Shaping a minibinder against a clostridial thioredoxin

The target is thioredoxin from Clostridia: MAIITVTEQNYEAIVLKAERPVLVDFWAPWCGYCRRIAPALEKVAEQREGDLVVAKINADEEPELLRKNGVELLPTLKLFRNGESKGQIVAPGTKAEIDAFIQESLGG

The starting binder has 94 residues: NKLKKYSREELLELIEEKYEENYDLFEALYDEYRKEYDGEEALEFALNVLFQIIFREIYFKYIKNADKESRKVFLELIDEFVEEEVEREFLRRQ

Structure prediction before any mutation:
Amino acid sequence: MAIITVTEQNYEAIVLKAERPVLVDFWAPWCGYCRRIAPALEKVAEQREGDLVVAKINADEEPELLRKNGVELLPTLKLFRNGESKGQIVAPGTKAEIDAFIQESLGG
Amino acid sequence: NKLKKYSREELLELIEEKYEENYDLFEALYDEYRKEYDGEEALEFALNVLFQIIFREIYFKYIKNADKESRKVFLELIDEFVEEEVEREFLRRQ
Repeated sequence: MAIITVTEQNYEAIVLKAERPVLVDFWAPWCGYCRRIAPALEKVAEQREGDLVVAKINADEEPELLRKNGVELLPTLKLFRNGESKGQIVAPGTKAEIDAFIQESLGG
Repeated sequence: NKLKKYSREELLELIEEKYEENYDLFEALYDEYRKEYDGEEALEFALNVLFQIIFREIYFKYIKNADKESRKVFLELIDEFVEEEVEREFLRRQ
């Protein structure tokens, strides 16, 4: 499944009212660490098709969504379930870190 | 419409200039993060802040209105610069 682009207009439907958990990547085109983990996120989206939605929010285009979510550093990944943030991880560097974050957030 | 063009050399000079201008801030951030995090984590966080400052500024001032090739070169330089400087700063602290 492709990573879904989220904006203020579809945030409620895609993230808050989703039937499945949503992993949200807050990123920007100029963000080097964001670019470093992009391949890992593509793999997660592919491997988790059917049980996890992966979405991304462009920080330059959606400053209010970053403010609402308290995001200051990029990349920040947040996991949403049933409309609530279940955790966040700032600047993960590897797929293993992302996988562990997902497991911990969904296990709680 | 004509978008601005930048050579790889011009973009690298901009990146290096901004890196040097902000290096003292990076070191101060590293020292602050070391109060809560180990050396590797503190370094990663401090470099992340440094890279956000310099790449965001260059992007909005120059790259946002640059042609496709210049933008591609800038992103390639980001990838190379991040990899090289993360390793260099780790080695400096061995």

The site centres on two aromatic residues of the target, Trp30 and Tyr33, which face the binder's second and third helices. Binder residues Gln52, Phe55, Arg56, Tyr59 and Ile78 surround Trp30, while Glu44, Asn48, Phe51 and Val82 meet Tyr33. The target also offers the charges of Arg35, Arg36 and Asp60, and the backbone of Leu74 for hydrogen bonding. However plausible, all structures and binding effects described here are computed, not measured. Each design is built from the best so far, called the reference, and compared with it; changes are always in the binder.

The first design changes glycine 39 to glutamate, phenylalanine 60 to arginine, valine 73 to alanine and leucine 75 to methionine. Predicted affinity is lower. Arg60 forms a salt bridge with target Asp60, and Met75 lies against target Pro29 instead of Arg35; the other two positions make no lasting contact. A new charge pair does not guarantee a gain, and the starting binder remains the reference.

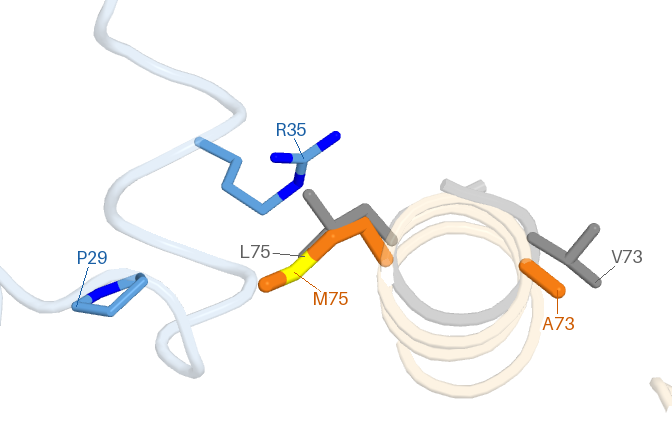
Leucine 75 to methionine and valine 73 to alanine, with old side chains gray, new ones orange, and target Pro29 and Arg35 blue. Only one of the repeated predictions is pictured each time, with dashes for its possible hydrogen bonds; the text follows the consensus of the predictions, so the two can differ.

Changing leucine 43 to isoleucine and glutamate 84 to lysine has an essentially neutral predicted effect. Neither position engages the target, although binder Tyr59 loses contact with target Pro29. The changes are not kept.

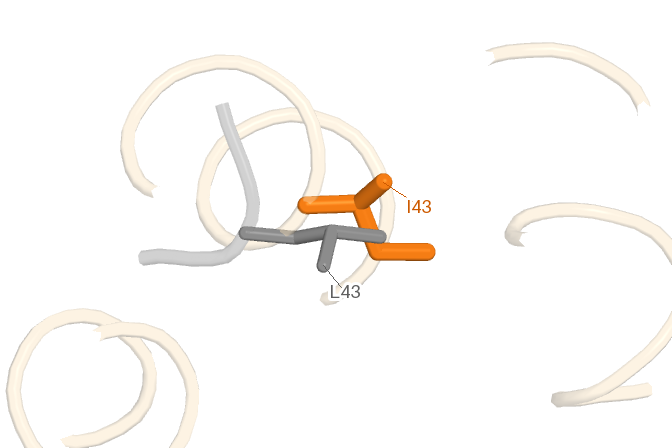
Leucine 43 to isoleucine, with no target residue close enough to show.

With phenylalanine 45 to tyrosine and leucine 75 to phenylalanine, the predicted effect is positive. Tyr45 only grazes target Val90, whereas Phe75, in the third helix, reaches target Pro29 as well as Arg35. A broad ring plausibly suits the proline ring and the arginine's hydrocarbon stem, though neither change is tested alone. Both enter the reference.

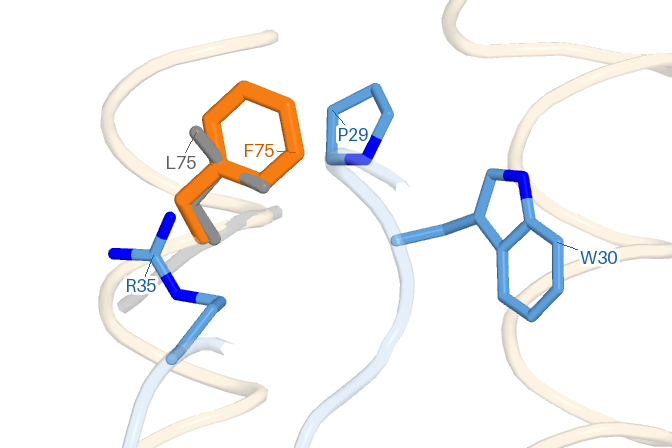
Leucine 75 to phenylalanine, beside target Pro29, Trp30 and Arg35.

The next design changes phenylalanine 55 to tyrosine, arginine 56 to methionine, and both isoleucine 78 and aspartate 79 to alanine. Predicted affinity is much lower, and no reliable binding arrangement emerges. The first three positions held target Trp30 and the fourth paired with target Arg35, so two anchors are probably disturbed at once.

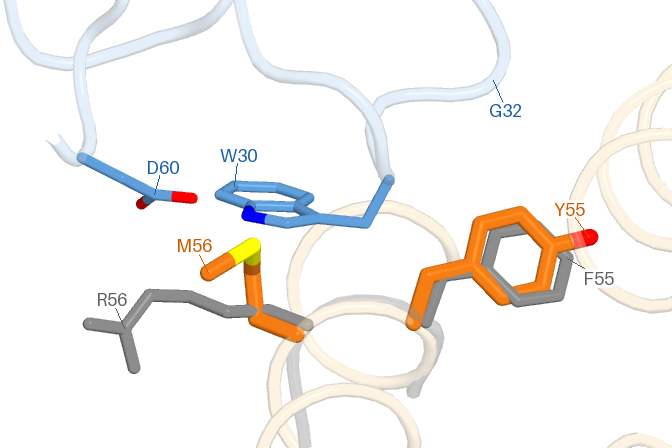
Arginine 56 to methionine and phenylalanine 55 to tyrosine, overlaid on the reference pose near target Trp30, Gly32 and Asp60.

Asparagine 48 to glutamine, with phenylalanine 60 to leucine, has a strongly negative predicted effect. The longer Gln48 keeps the hydrogen bond to the target's Leu74 backbone but trades contact with Leu73 for Ala91. Leu60 does not reach target Asp60, and binder Glu44 loses its salt bridge to target Arg36, suggesting a shifted second helix.

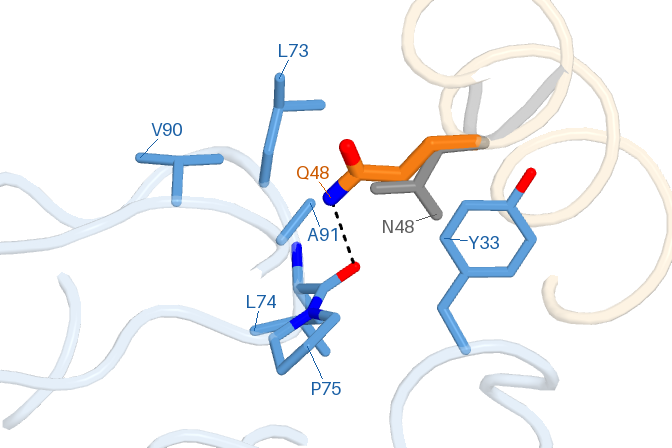
Asparagine 48 to glutamine, among target Tyr33, Leu73, Leu74 and Ala91.

Changing arginine 56 to tyrosine and aspartate 79 to proline makes predicted affinity far lower. The complex cannot be modelled with confidence. Proline cannot replace the salt bridge to target Arg35 and may distort the third helix, while tyrosine may fit poorly beside target Trp30.

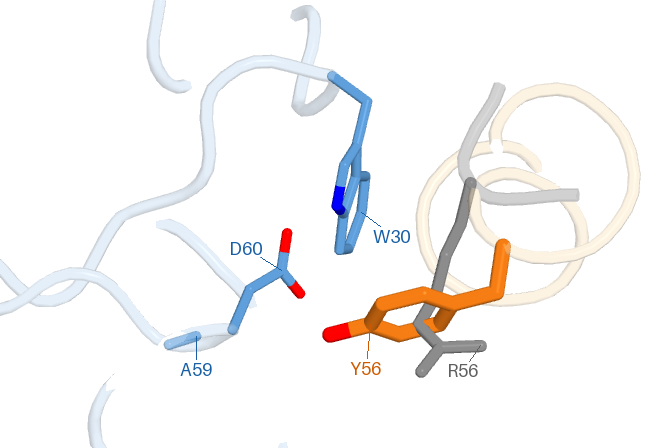
Arginine 56 to tyrosine, overlaid on the reference pose near target Trp30, Ala59 and Asp60.

For isoleucine 78 to valine and aspartate 79 to phenylalanine, the predicted effect is strongly negative. The shorter Val78 only brushes target Trp30 and Gly32. Phe79 gives up the salt bridge to target Arg35 and leans on Arg36, while binder Glu44 loses its bonds to target Tyr33 and Arg36. Nonpolar contact seems a poor exchange for these polar links.

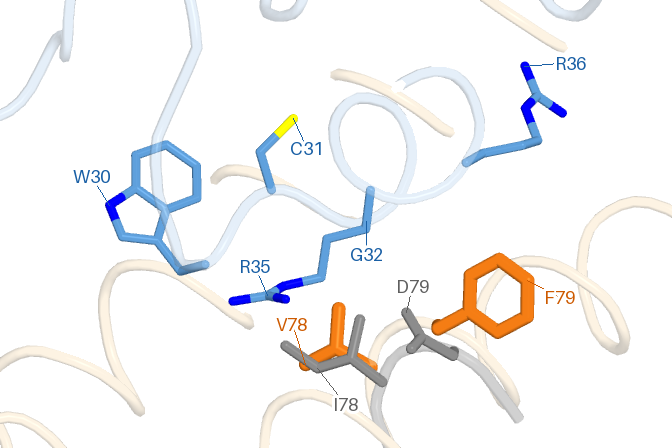
Isoleucine 78 to valine and aspartate 79 to phenylalanine, with target Trp30, Gly32, Arg35 and Arg36.

Another design combines glutamate 44 to lysine, glutamine 52 to methionine, phenylalanine 55 to tryptophan and arginine 56 to alanine. Predicted affinity is much lower, with no dependable model of the complex. Lysine would bring a positive charge toward target Arg36, and the other changes reshape three side chains around target Trp30; any could contribute.

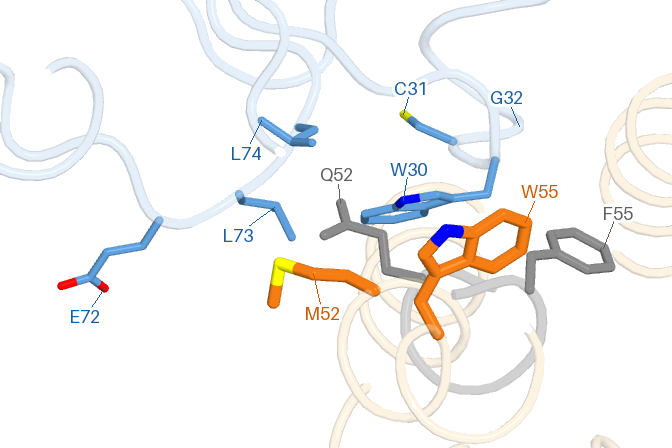
Glutamine 52 to methionine and phenylalanine 55 to tryptophan, overlaid on the reference pose near target Trp30, Leu73 and Leu74.

Phenylalanine 55 to tyrosine and phenylalanine 75 to leucine together have a large negative predicted effect, leaving the binder's placement uncertain. Since the starting binder accommodates Leu75, suspicion falls on Tyr55. Its added hydroxyl may find neither room nor a partner where phenylalanine rests against target Trp30.

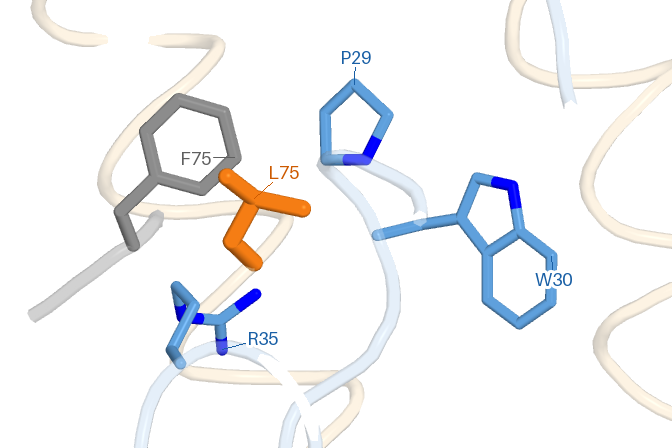
Phenylalanine 75 to leucine, with target Pro29, Trp30 and Arg35.

Next come tyrosine 45 to phenylalanine, leucine 47 to asparagine, phenylalanine 55 to alanine and phenylalanine 75 to tyrosine. Predicted affinity is far lower, and the binder finds no convincing position. Alanine removes a ring from beside target Trp30, a likely cost, and Asn47 puts a polar group at the fringe of target Tyr33.

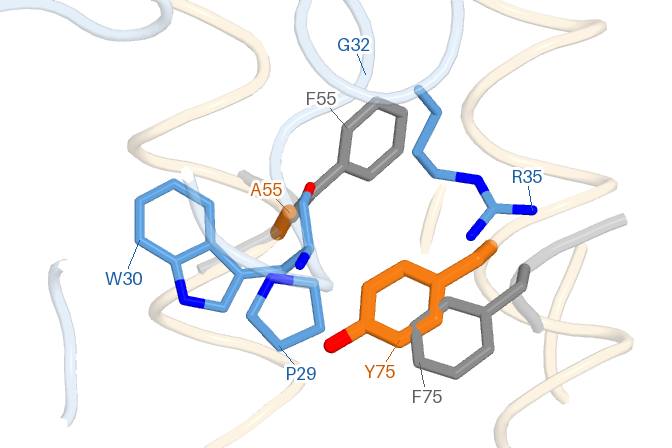
Phenylalanine 75 to tyrosine and phenylalanine 55 to alanine, overlaid on the reference pose near target Pro29, Trp30 and Arg35.

Changing glutamine 52 to phenylalanine, tyrosine 59 to methionine, phenylalanine 60 to histidine and phenylalanine 75 to tyrosine has a sharply negative predicted effect. The original side chains touched target residues including Pro29, Trp30, Asp60 and Leu74. Without a trustworthy structure, the loss cannot be traced to any one contact.

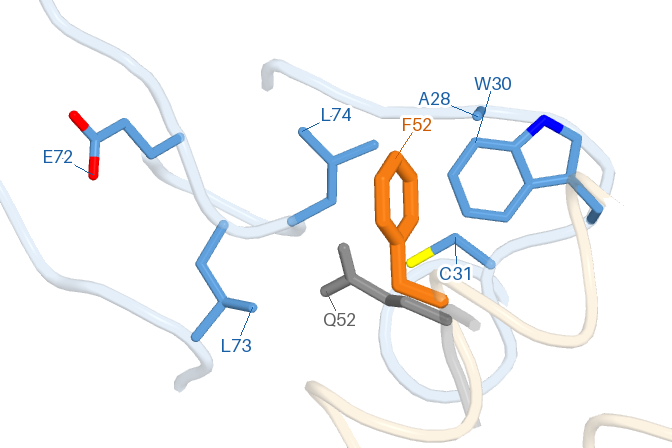
Glutamine 52 to phenylalanine, overlaid on the reference pose near target Trp30, Leu73 and Leu74.

With glutamate 44 to aspartate and phenylalanine 75 to arginine, predicted affinity is much lower. Asp44 retains the hydrogen bonds to target Tyr33 but, one carbon shorter, no longer pairs with Arg36. Arg75 sets a positive charge beside target Arg35. Both changes appear ill suited to this basic patch.

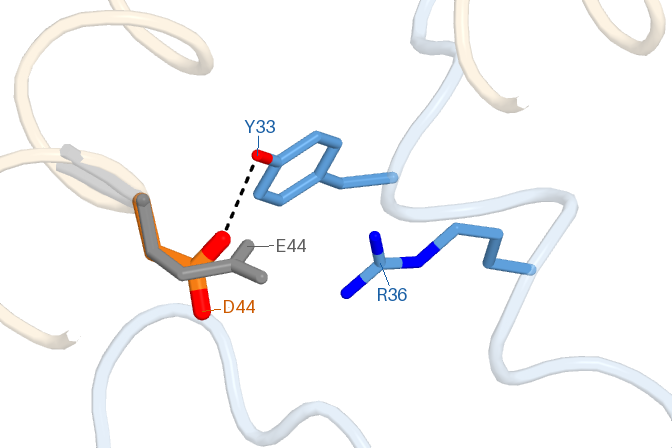
Glutamate 44 to aspartate, beside target Tyr33 and Arg36.

The following design changes leucine 47 to aspartate, arginine 56 to lysine, tyrosine 59 to arginine and phenylalanine 75 to asparagine. Its predicted effect is strongly negative, and its binding geometry is unresolved. Polar groups replace rings that covered target Trp30 and Pro29, probably removing useful nonpolar surface.

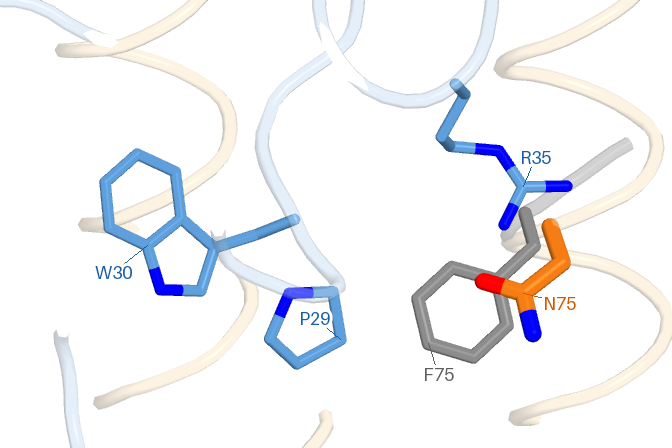
Phenylalanine 75 to asparagine, overlaid on the reference pose near target Pro29, Trp30 and Arg35.

Glutamine 52 to phenylalanine and isoleucine 78 to leucine give far lower predicted affinity. Both new residues still touch target Trp30, but Phe52 cannot hydrogen bond to the target's Leu74 backbone. Binder Phe55 also loses contact with Trp30 as binder Phe60 gains it, suggesting that a bulky ring at position 52 crowds this cluster.

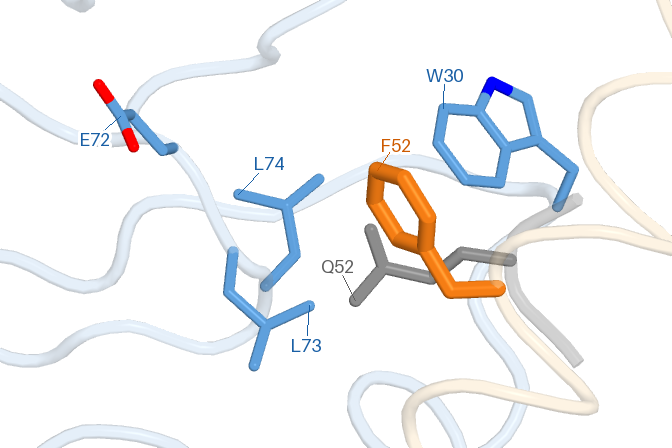
Glutamine 52 to phenylalanine, among target Trp30, Glu72, Leu73 and Leu74.

For glutamate 44 to alanine and phenylalanine 51 to valine, the predicted effect is large and negative. Both smaller side chains lose target Tyr33, and binder Phe55 comes away from target Trp30. Binder Glu83 picks up a salt bridge to target Arg36, but this apparently cannot make up for uncovering the tyrosine.

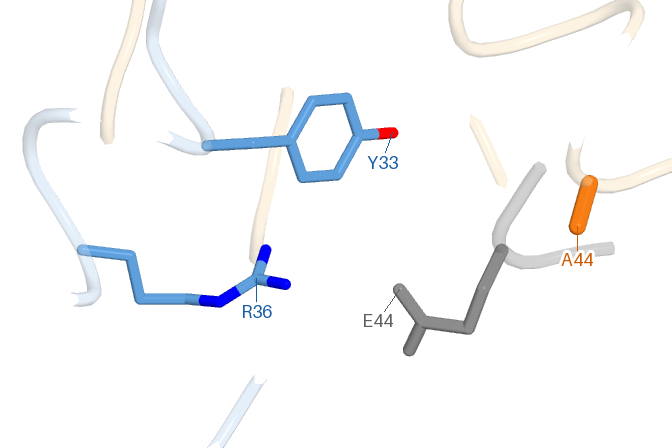
Glutamate 44 to alanine, beside target Tyr33 and Arg36.

The reference, still the starting binder with Tyr45 and Phe75, now receives glutamate 44 to isoleucine, glutamine 52 to serine, glutamate 57 to alanine and valine 86 to glutamate. Predicted affinity is higher, and all four are kept. Ile44 stays against target Tyr33, while Glu86 meets the same ring from the third helix and takes over the salt bridge to Arg36. Two residues thus seem to share the former work of Glu44.

Ser52 still touches target Trp30 but gives up the hydrogen bond to Leu74, so that bond is dispensable here. Ala57 makes no contact. Elsewhere, binder Tyr45, Arg56 and Tyr59 gain contacts with target Val90, Asp60 and Pro29, respectively. The credit belongs to the combination.

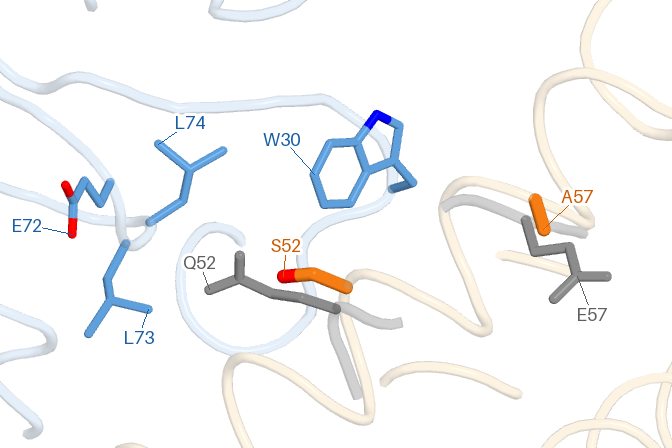
Glutamine 52 to serine and glutamate 57 to alanine, with target Trp30, Glu72, Leu73 and Leu74.

Changing leucine 29 to alanine, in the first helix, and glutamate 84 to lysine, in the third, has a positive predicted effect, and both join the reference. Binder Glu86 gains a hydrogen bond to target Tyr33, but neither changed residue touches the target, so their own contacts do not explain the gain.

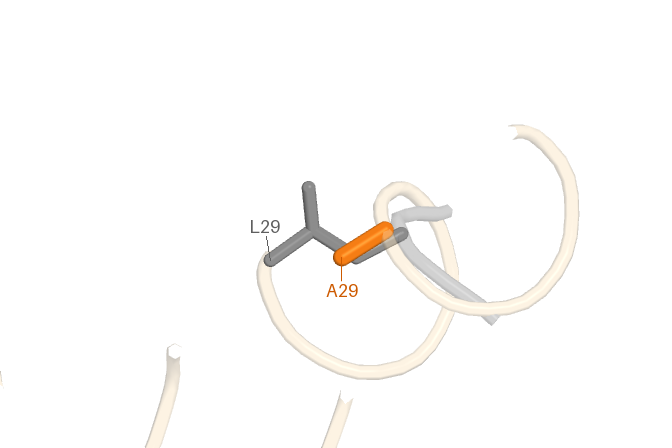
Leucine 29 to alanine, with no target residue close enough to show.

Isoleucine 63 to valine and glutamate 85 to lysine leave predicted affinity about the same. Neither position has a lasting partner on the target, and the changes are dropped.

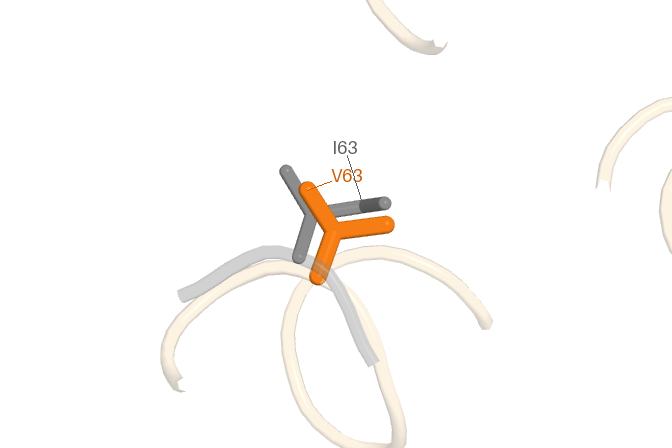
Isoleucine 63 to valine, with no target residue close enough to show.

The best design therefore carries Ala29, Ile44, Tyr45, Ser52, Ala57, Phe75, Lys84 and Glu86. Its interface is modelled with confidence, and its predicted affinity is far higher than at the start. Its sequence is: NKLKKYSREELLELIEEKYEENYDLFEAAYDEYRKEYDGEEALIYALNVLFSIIFRAIYFKYIKNADKESRKVFFELIDEFVEKEEEREFLRRQ

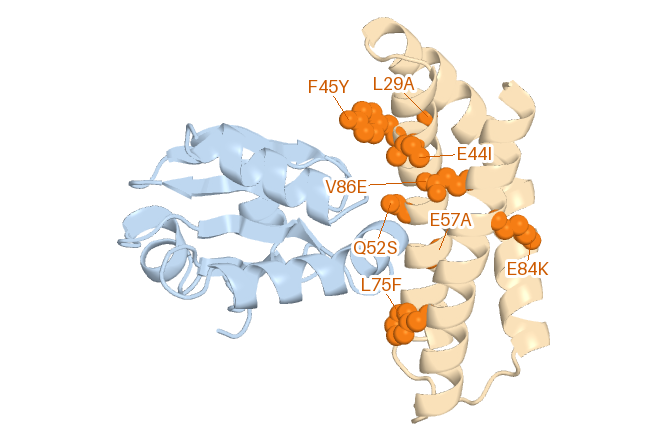
The final complex, with the target pale blue, the binder pale orange and the changed side chains as orange spheres.

The predictions favor a binder that covers both of the target's central rings. Around target Trp30, they favor Phe55, Arg56, Tyr59 and Ile78, with serine or glutamine rather than a ring at position 52. Around target Tyr33, they favor Phe51, Val82 and a side chain at position 44 large enough to reach it, with binder Asn48 bonding to the target's Leu74 backbone. The target's arginines are best served by acids, Asp79 for Arg35 and Glu86 for Arg36, with binder Phe75 alongside Arg35. Because the changes come in groups, these preferences are inferences. They argue against altering Phe55, shrinking the side chains that cover either ring, removing Asp79, or bringing positive charge close to the two arginines.